Student: What is the target, and where does the binder sit on it?

Tutor: It is a bacterial RNA helicase, or possibly one domain of it. The site spans the end of a helix, a strand and the neighbouring loops, where aromatic and aliphatic side chains lie among charged ones.

Student: Here is the target sequence: MKPNDVAAWMLALIEREGCLYQDDVVDYLVKQDAEELLRENADGNLVVGTQVLTAFRKLTESDVVWVKPDRYWRFRVAEDEPGREARG

And here is the starting binder, a nanobody numbered sequentially along its chain: EVQLVESGGGLVQPGGSLTLSCAASGFTVSSYYMAWYRQAPGKKRELVAGITISGRTFYMDSVKGRFTISRDNAKNSVYLQMNSLRAEDTAVYYCAARTGRPSAEPFYWGQGTLVTVSS

Predicted complex (target, then binder):
């Protein structure tokens, strides 16, 4: 399973569902036996790995924001602050 | 009040073309992800095409190269140009606006416009 394939799958879910929680991506990759695409963060939790995140950011550019407090991605709206992160 | 009004649907022969229009009021179409969905009898509503606030477009695979979504900010409208129409494109087409927030209000939907592709 390649990082670009995962990135495309993530974007398709955002288009269809409106948002995508990181935990759902992690669960998907575990179920696909693709744990090499995950990493452990400083708190010891599994998160989406750098190769997938790099591919996803390249695919989506400025159109998708990471909502850090709630740990999900969605499309940018005009009220969002500049940058890849949003607070809500 | 928010309103989305679709127009341009009708009966067309296979291989033909139609342009769907979606006029918005109560909000600015350039501020949100705008999309066209369709629903054929007995099937779930499916995404056809979308356009982001930066103008990036997305299409379902079966319509790529045949359909084009566009936005006219001056008319506060979104369009779907449909070319090389096929029988499987027969559906009610809906215009939608989305915020994407999980706890946000539901999408705003138009009432739909029927497209029938038949000999």
């Amino acid at each position: 399973m390649k990082p670009n394939d995962v990135a495309a799958w993530m974007l398709a879910l955002i288009e269809r569902e409106g948002c995508l929680y990181q935990d759902d991506v992690v669960d998907y990759l575990v179920k696909q036996d693709a744990e090499e695409l995950l990493r452990e963060n400083a708190d010891g939790n599994l998160v989406v790995g750098t190769q997938v995140l790099t591919a996803f950011r390249k695919l989506t550019e400025s159109d998708v924001v990471w909502v850090k407090p709630d740990r999900y991605w969605r499309f940018r709206v005009a009220e969002d602050e500049p940058g890849r992160e949003a607070r809500g | 009040e928010v309103q989305l009004v679709e127009s341009g649907g009708g009966l067309v022969q296979p291989g033909g073309s139609l342009t769907l229009s979606c006029a918005a009021s109560g909000f600015t179409v350039s501020s949100y992800y705008m999309a066209w969905y369709r629903q054929a009898p007995g099937k779930k509503r499916e995404l056809v095409a979308g356009i982001t606030i930066s103008g990036r477009t997305f299409y379902m695979d079966s319509v790529k190269g045949r359909f084009t979504i566009s936005r006219d900010n001056a008319k506060n409208s979104v369009y779907l140009q449909m070319n090389s129409l096929r029988a499987e494109d027969t559906a009610v087409y809906y215009c939608a606006a989305r915020t994407g927030r999980p706890s946000a209000e539901p999408f705003y939907w138009g009432q739909g416009t029927l497209v029938t592709v038949s000999s």

Tutor: All the structures and binding effects are predictions, and they may be mistaken. Each round is compared with the reference, the best design so far.

Student: What does R101N, in the binder's CDR3, do?

Tutor: Predicted affinity decreases sharply. Arg101 lies near the target's Arg74, so removing a like charge might seem helpful, but with Asn101 the binder has no reliable placement. The contacts don't explain why, and the starting design remains the reference.

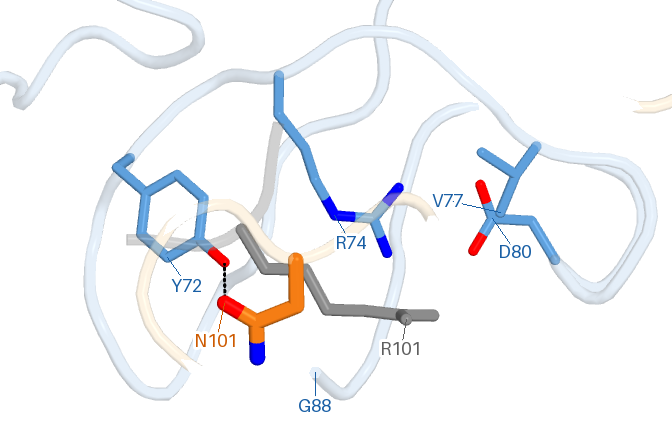
R101N near target Tyr72, Arg74 and Val77, with the old side chain gray, the new one orange and target residues blue. The close-ups each come from a single predicted structure, whose polar contacts are dashed; the text goes by what most predictions agree on, which may be fewer bonds.

Student: How about I53Y and F58L together, in CDR2?

Tutor: The pair decreases predicted affinity. In the reference, Ile53 rests against target Arg76 and Val77, while Phe58 covers target Leu11, Glu15 and Phe75. One side chain grows and the other shrinks, but the resulting pose is too uncertain to show which matters. Neither is kept.

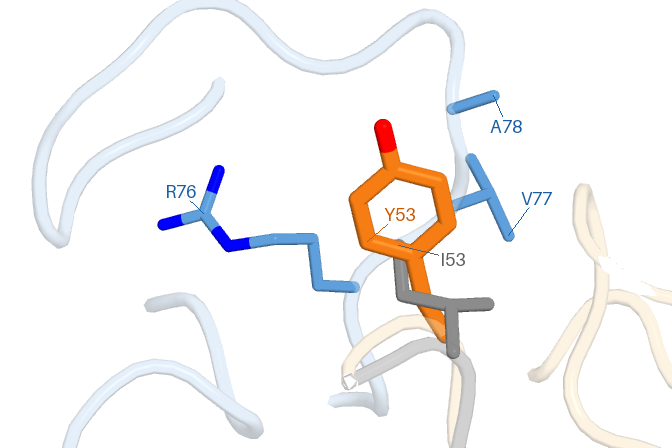
I53Y with target Arg76, Val77 and Ala78.

Student: And F58N, combined with R98H in CDR3?

Tutor: Predicted affinity increases greatly, and this becomes the reference. Asn58 gives up the broad packing of Phe58 but hydrogen-bonds to target Glu15. Arg98 only grazes target Glu15, Glu17 and Gly18, whereas His98 packs against Glu15 and Phe75. Elsewhere, binder Tyr37 gains a hydrogen bond to the Glu15 backbone, and binder Phe107 settles onto Glu17 and Gly18. An amide plausibly suits the acidic neighbour, and a compact ring may fit better than a long arginine, but neither mutation can take the credit alone.

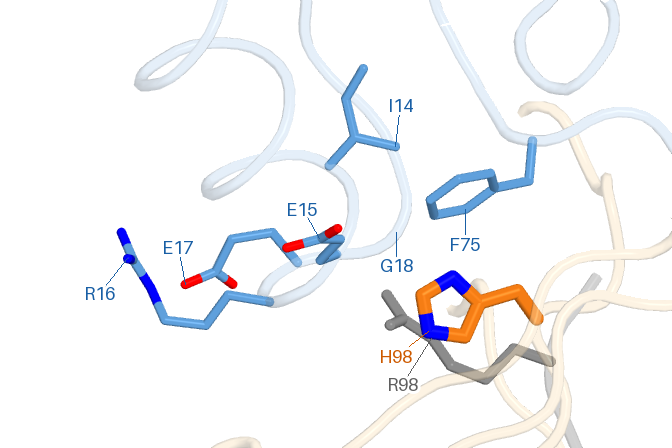
R98H with target Ile14 through Gly18 and Phe75.

Student: From there, what happens with I53E plus G100W?

Tutor: There is a large decrease in predicted affinity, so both are dropped. The reference has Ile53 on target Arg76 and Val77, and a backbone hydrogen bond from CDR3's Gly100 to target Arg74. The variant finds no dependable pose. A charge at a packing position could be costly, as could a bulky ring in place of a flexible glycine.

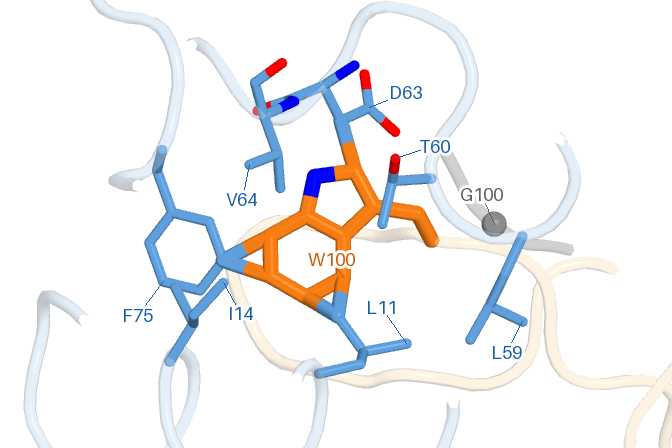
G100W, with the old binder laid onto the new pose, among target residues including Leu11, Asp63 and Phe75.

Student: What about S31Y, in CDR1?

Tutor: Predicted affinity decreases steeply, and serine stays. The backbone of Ser31 hydrogen-bonds to that of target Ala78, while the Tyr31 variant cannot be placed with confidence. Although that bond uses no side chain, so close an approach may leave little room for a ring.

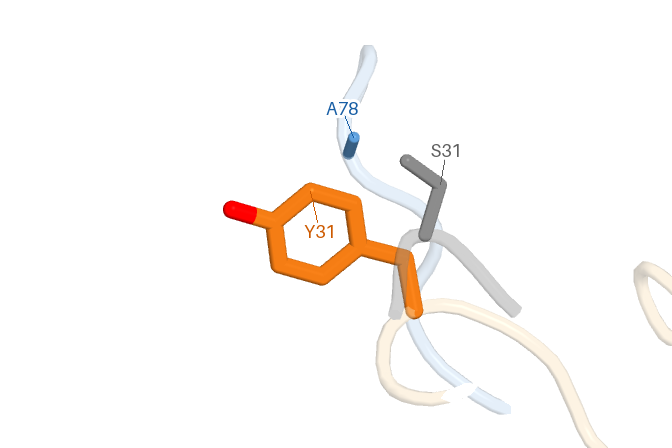
S31Y beside target Ala78.

Student: How does F107R, in CDR3, fare?

Tutor: It decreases predicted affinity and is set aside. Phe107 lies against target Glu17 and Gly18, but Arg107 makes no lasting contact, despite that acidic partner. Binder Tyr32 and Tyr33 gain hydrogen bonds and Thr52 reaches target Phe75, while binder Tyr37 and His98 lose contacts. A flat ring may suit this loop better than a flexible, charged chain.

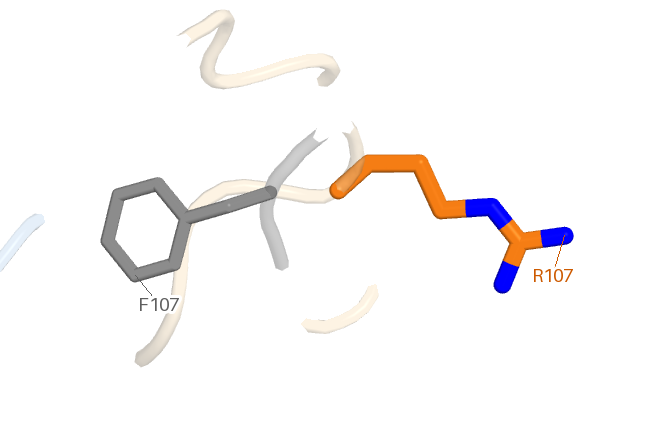
F107R, with the old binder laid onto the new pose and no target residue near enough to draw.

Student: What if I53G removes that CDR2 side chain altogether?

Tutor: Predicted affinity is essentially unchanged, and the reference stands. The packing on target Arg76 and Val77 goes, and Gly53 merely brushes target Asp63. Binder Ser31 also trades its hydrogen bond for packing. New contacts may compensate: binder Tyr33 meets target Glu15, and binder Gly100 makes a backbone hydrogen bond to target Tyr72.

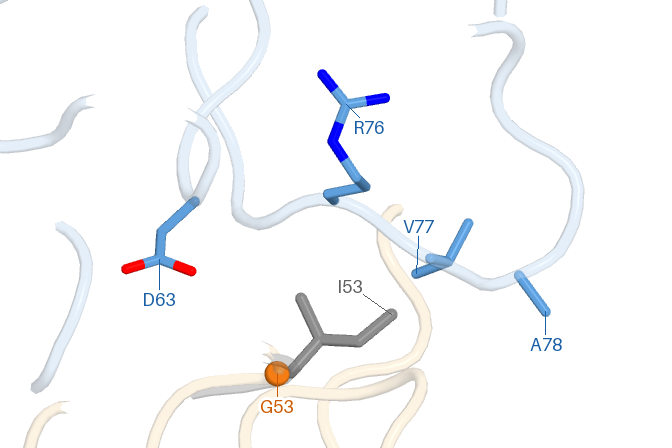
I53G with target Asp63, Arg76, Val77 and Ala78.

Student: What comes of pairing S54A with F107D?

Tutor: A decrease in predicted affinity, so neither carries forward. Ser54 in CDR2 hydrogen-bonds to target Asp63, which alanine, lacking the hydroxyl, hardly reaches. Asp107 loses the ring's packing on target Glu17 and Gly18, and might be repelled by that glutamate. Either loss could account for the result.

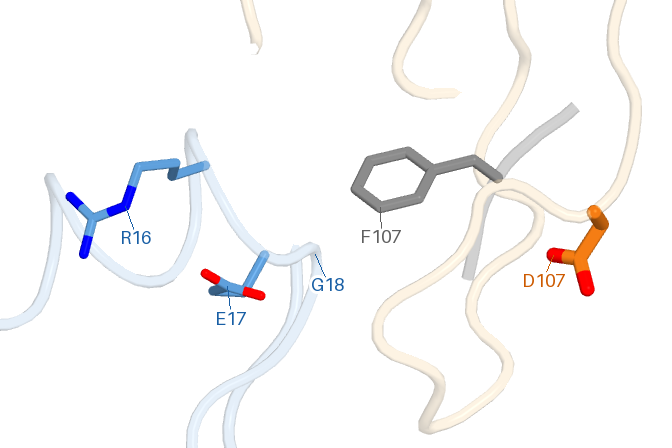
F107D with target Arg16, Glu17 and Gly18.

Student: And Y33N, in CDR1?

Tutor: Predicted affinity decreases by a wide margin. Tyr33 packs against target Phe75, whereas Asn33 only skims Phe75 and Arg76, and the binder shifts its pose. That suggests the contact between aromatic rings helps position the nanobody. Tyrosine is retained.

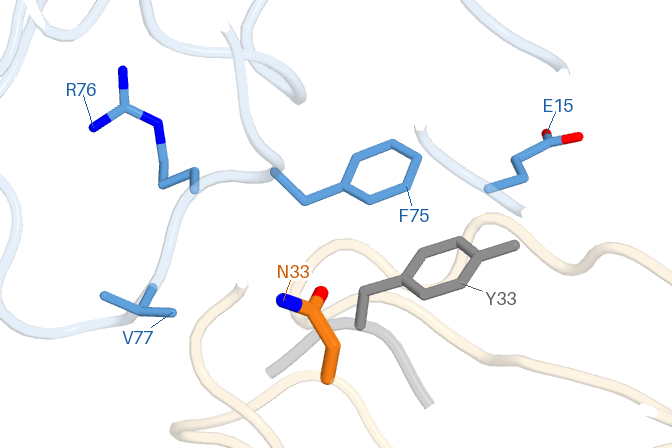
Y33N with target Glu15, Phe75, Arg76 and Val77.

Student: The next round combines S31R with R56N. What is the effect?

Tutor: Together they decrease predicted affinity heavily and are discarded. Ser31 has its backbone bond to target Ala78, and Arg56 in CDR2 hydrogen-bonds to the backbone of target Leu59 and forms a salt bridge with target Glu61. No trustworthy pose emerges for the variant. Crowding at position 31 would agree with S31Y, though losing the charge at 56 may contribute.

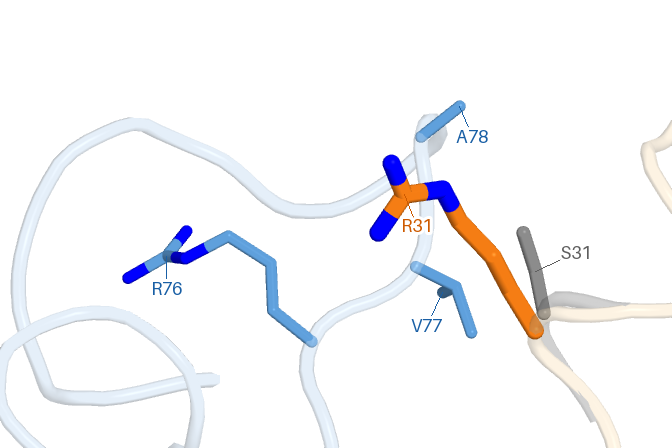
S31R, with the old binder laid onto the new pose, near target Arg76, Val77 and Ala78.

Student: What does T99L do in CDR3?

Tutor: Predicted affinity decreases, so Thr99 stays. Both threonine and leucine make only glancing contact with target Val77, which leaves this result unexplained.

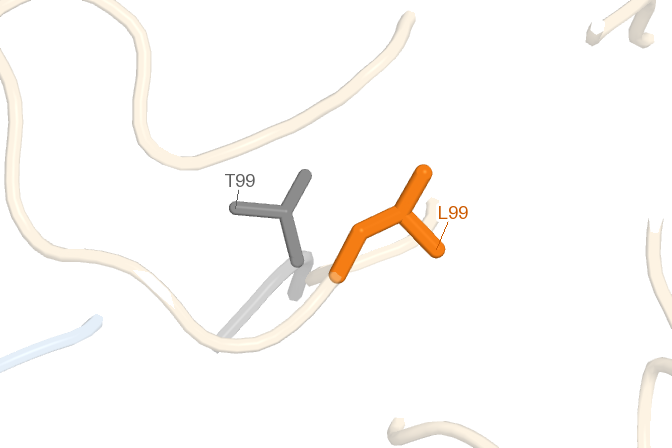
T99L, with no target residue close enough to draw.

Student: What about I53Y on its own?

Tutor: Alone, it also decreases predicted affinity and is not kept. Tyr53 preserves the packing on target Arg76 and Val77 and adds Ala78. Binder His98 gains a hydrogen bond to the backbone of target Glu15, but binder Arg56 loses its bond to target Leu59. Perhaps the larger ring displaces CDR2. Since glycine is tolerated here, extra bulk seems more troublesome than missing packing.

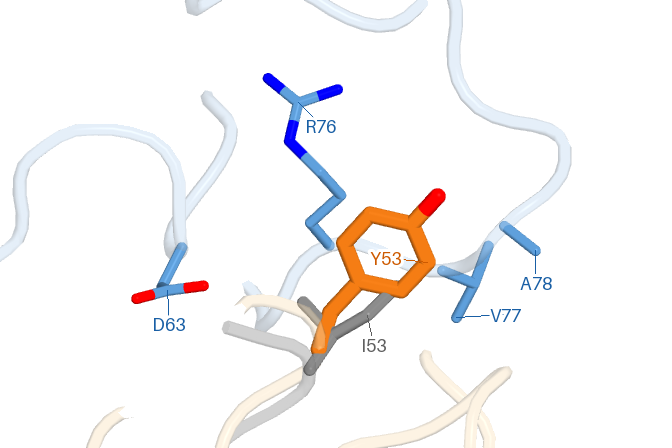
I53Y with target Asp63, Arg76, Val77 and Ala78.

Student: Suppose N58F restores the original phenylalanine, alongside F107D?

Tutor: Predicted affinity decreases, leaving the reference as it is. Phe58 packs against target Glu15 and Phe75 but cannot make asparagine's hydrogen bond, and Asp107 again has no stable partner. Binder Thr52 also loses its hold on target Asp63. Because F107D appears in another losing pair, this round doesn't isolate the value of Asn58.

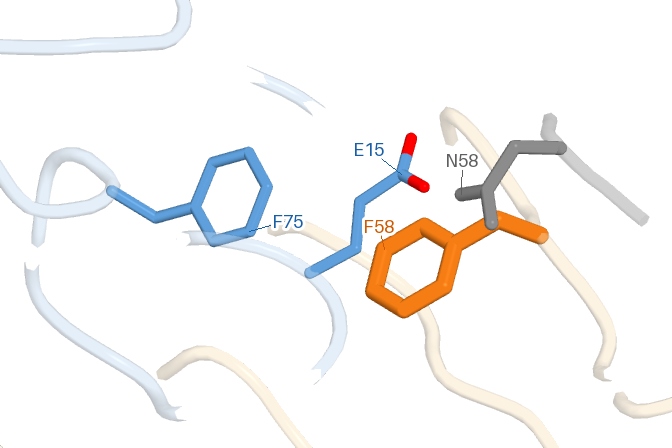
N58F with target Glu15 and Phe75.

Student: How does T52I, in CDR2, turn out?

Tutor: Predicted affinity increases, making this the new reference. Thr52 hydrogen-bonds to and packs against target Asp63. Ile52 gives up the bond, keeps the packing and reaches target Phe75, plausibly a good partner for a larger nonpolar side chain. Binder Tyr32 gains a hydrogen bond to target Glu79, and binder Tyr33 one to the backbone of target Glu15, while binder Tyr37 loses its bond there and His98 its packing. Much the same exchange occurs with F107R, so isoleucine's own fit is the likelier explanation.

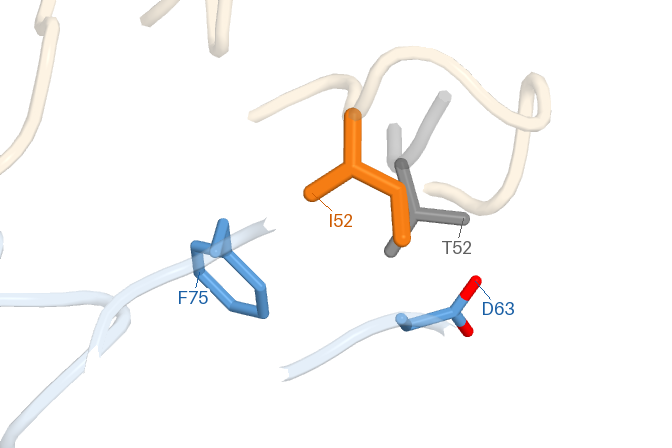
T52I with target Asp63 and Phe75.

Student: With Ile52 in place, what does R56K do?

Tutor: Predicted affinity holds about steady, and Arg56 is kept. Arginine now forms a salt bridge with target Asp63, and lysine pairs with both Asp63 and Glu61. Either positive side chain seems to serve this acidic patch.

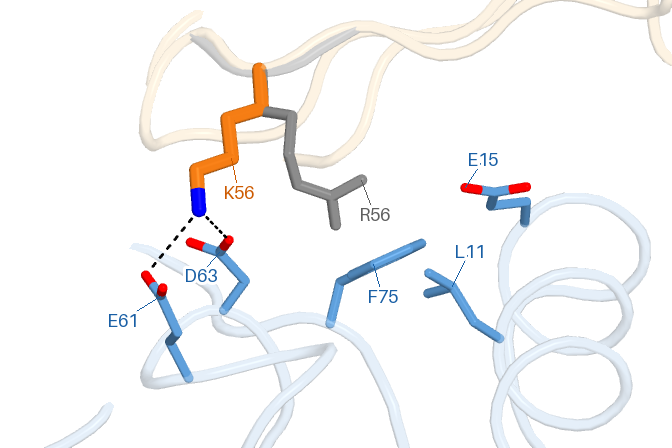
R56K among target residues including Glu61, Asp63 and Phe75.

Student: And S31L?

Tutor: It brings a large decrease in predicted affinity. Leu31 presses against target Ala78, but Ser31's backbone hydrogen bond is gone, as is the packing of binder Tyr32 on target Glu79. Taken with tyrosine and arginine, this suggests that big side chains here hold the two backbones apart.

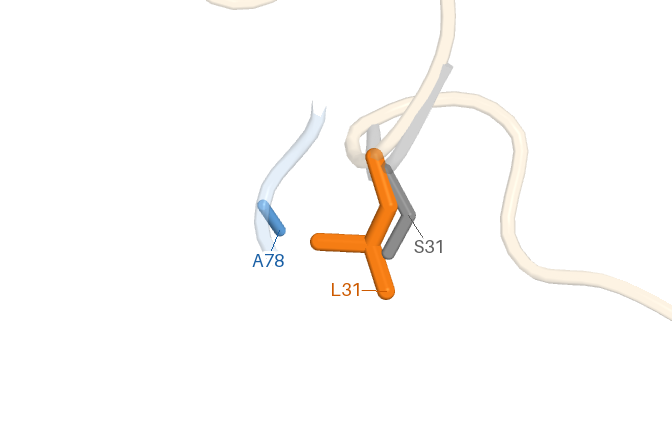
S31L beside target Ala78.

Student: Which design is best overall?

Tutor: The one carrying T52I, F58N and R98H, with a confidently modelled interface and a large increase in predicted affinity over the start.

Its sequence is: EVQLVESGGGLVQPGGSLTLSCAASGFTVSSYYMAWYRQAPGKKRELVAGIIISGRTNYMDSVKGRFTISRDNAKNSVYLQMNSLRAEDTAVYYCAAHTGRPSAEPFYWGQGTLVTVSS

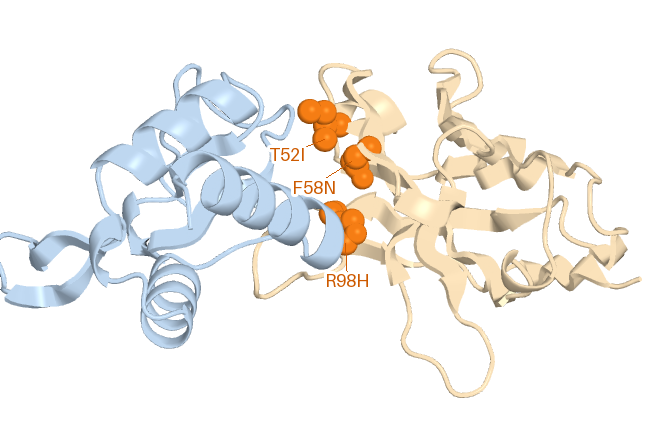
The whole final complex, with the target pale blue, the binder pale orange and side chains that differ from the start as orange spheres.

Student: So what does this target want from a binder?

Tutor: The predictions favor nonpolar packing on the target's Phe75, from an aromatic Tyr33 and an aliphatic Ile52, surrounded by polar partners for its acidic residues. Target Asp63 takes a hydroxyl from Ser54 and a positive charge from position 56, and target Glu79 takes a hydrogen bond from Tyr32. Near target Glu15, the binder's Asn58 and His98 are favored as a pair. A small Ser31 appears to let the binder's backbone meet target Ala78. Binder Tyr37, Leu47 and Pro102 complete the interface, though no round varies them.

In the binder, the predictions argue against bulk at 31, losing the ring at 33, tyrosine at 53 and a charge at 107. They also favor leaving Thr99, Gly100 and Arg101 alone, although Gly100 is changed only in a pair and the contacts don't explain the other two.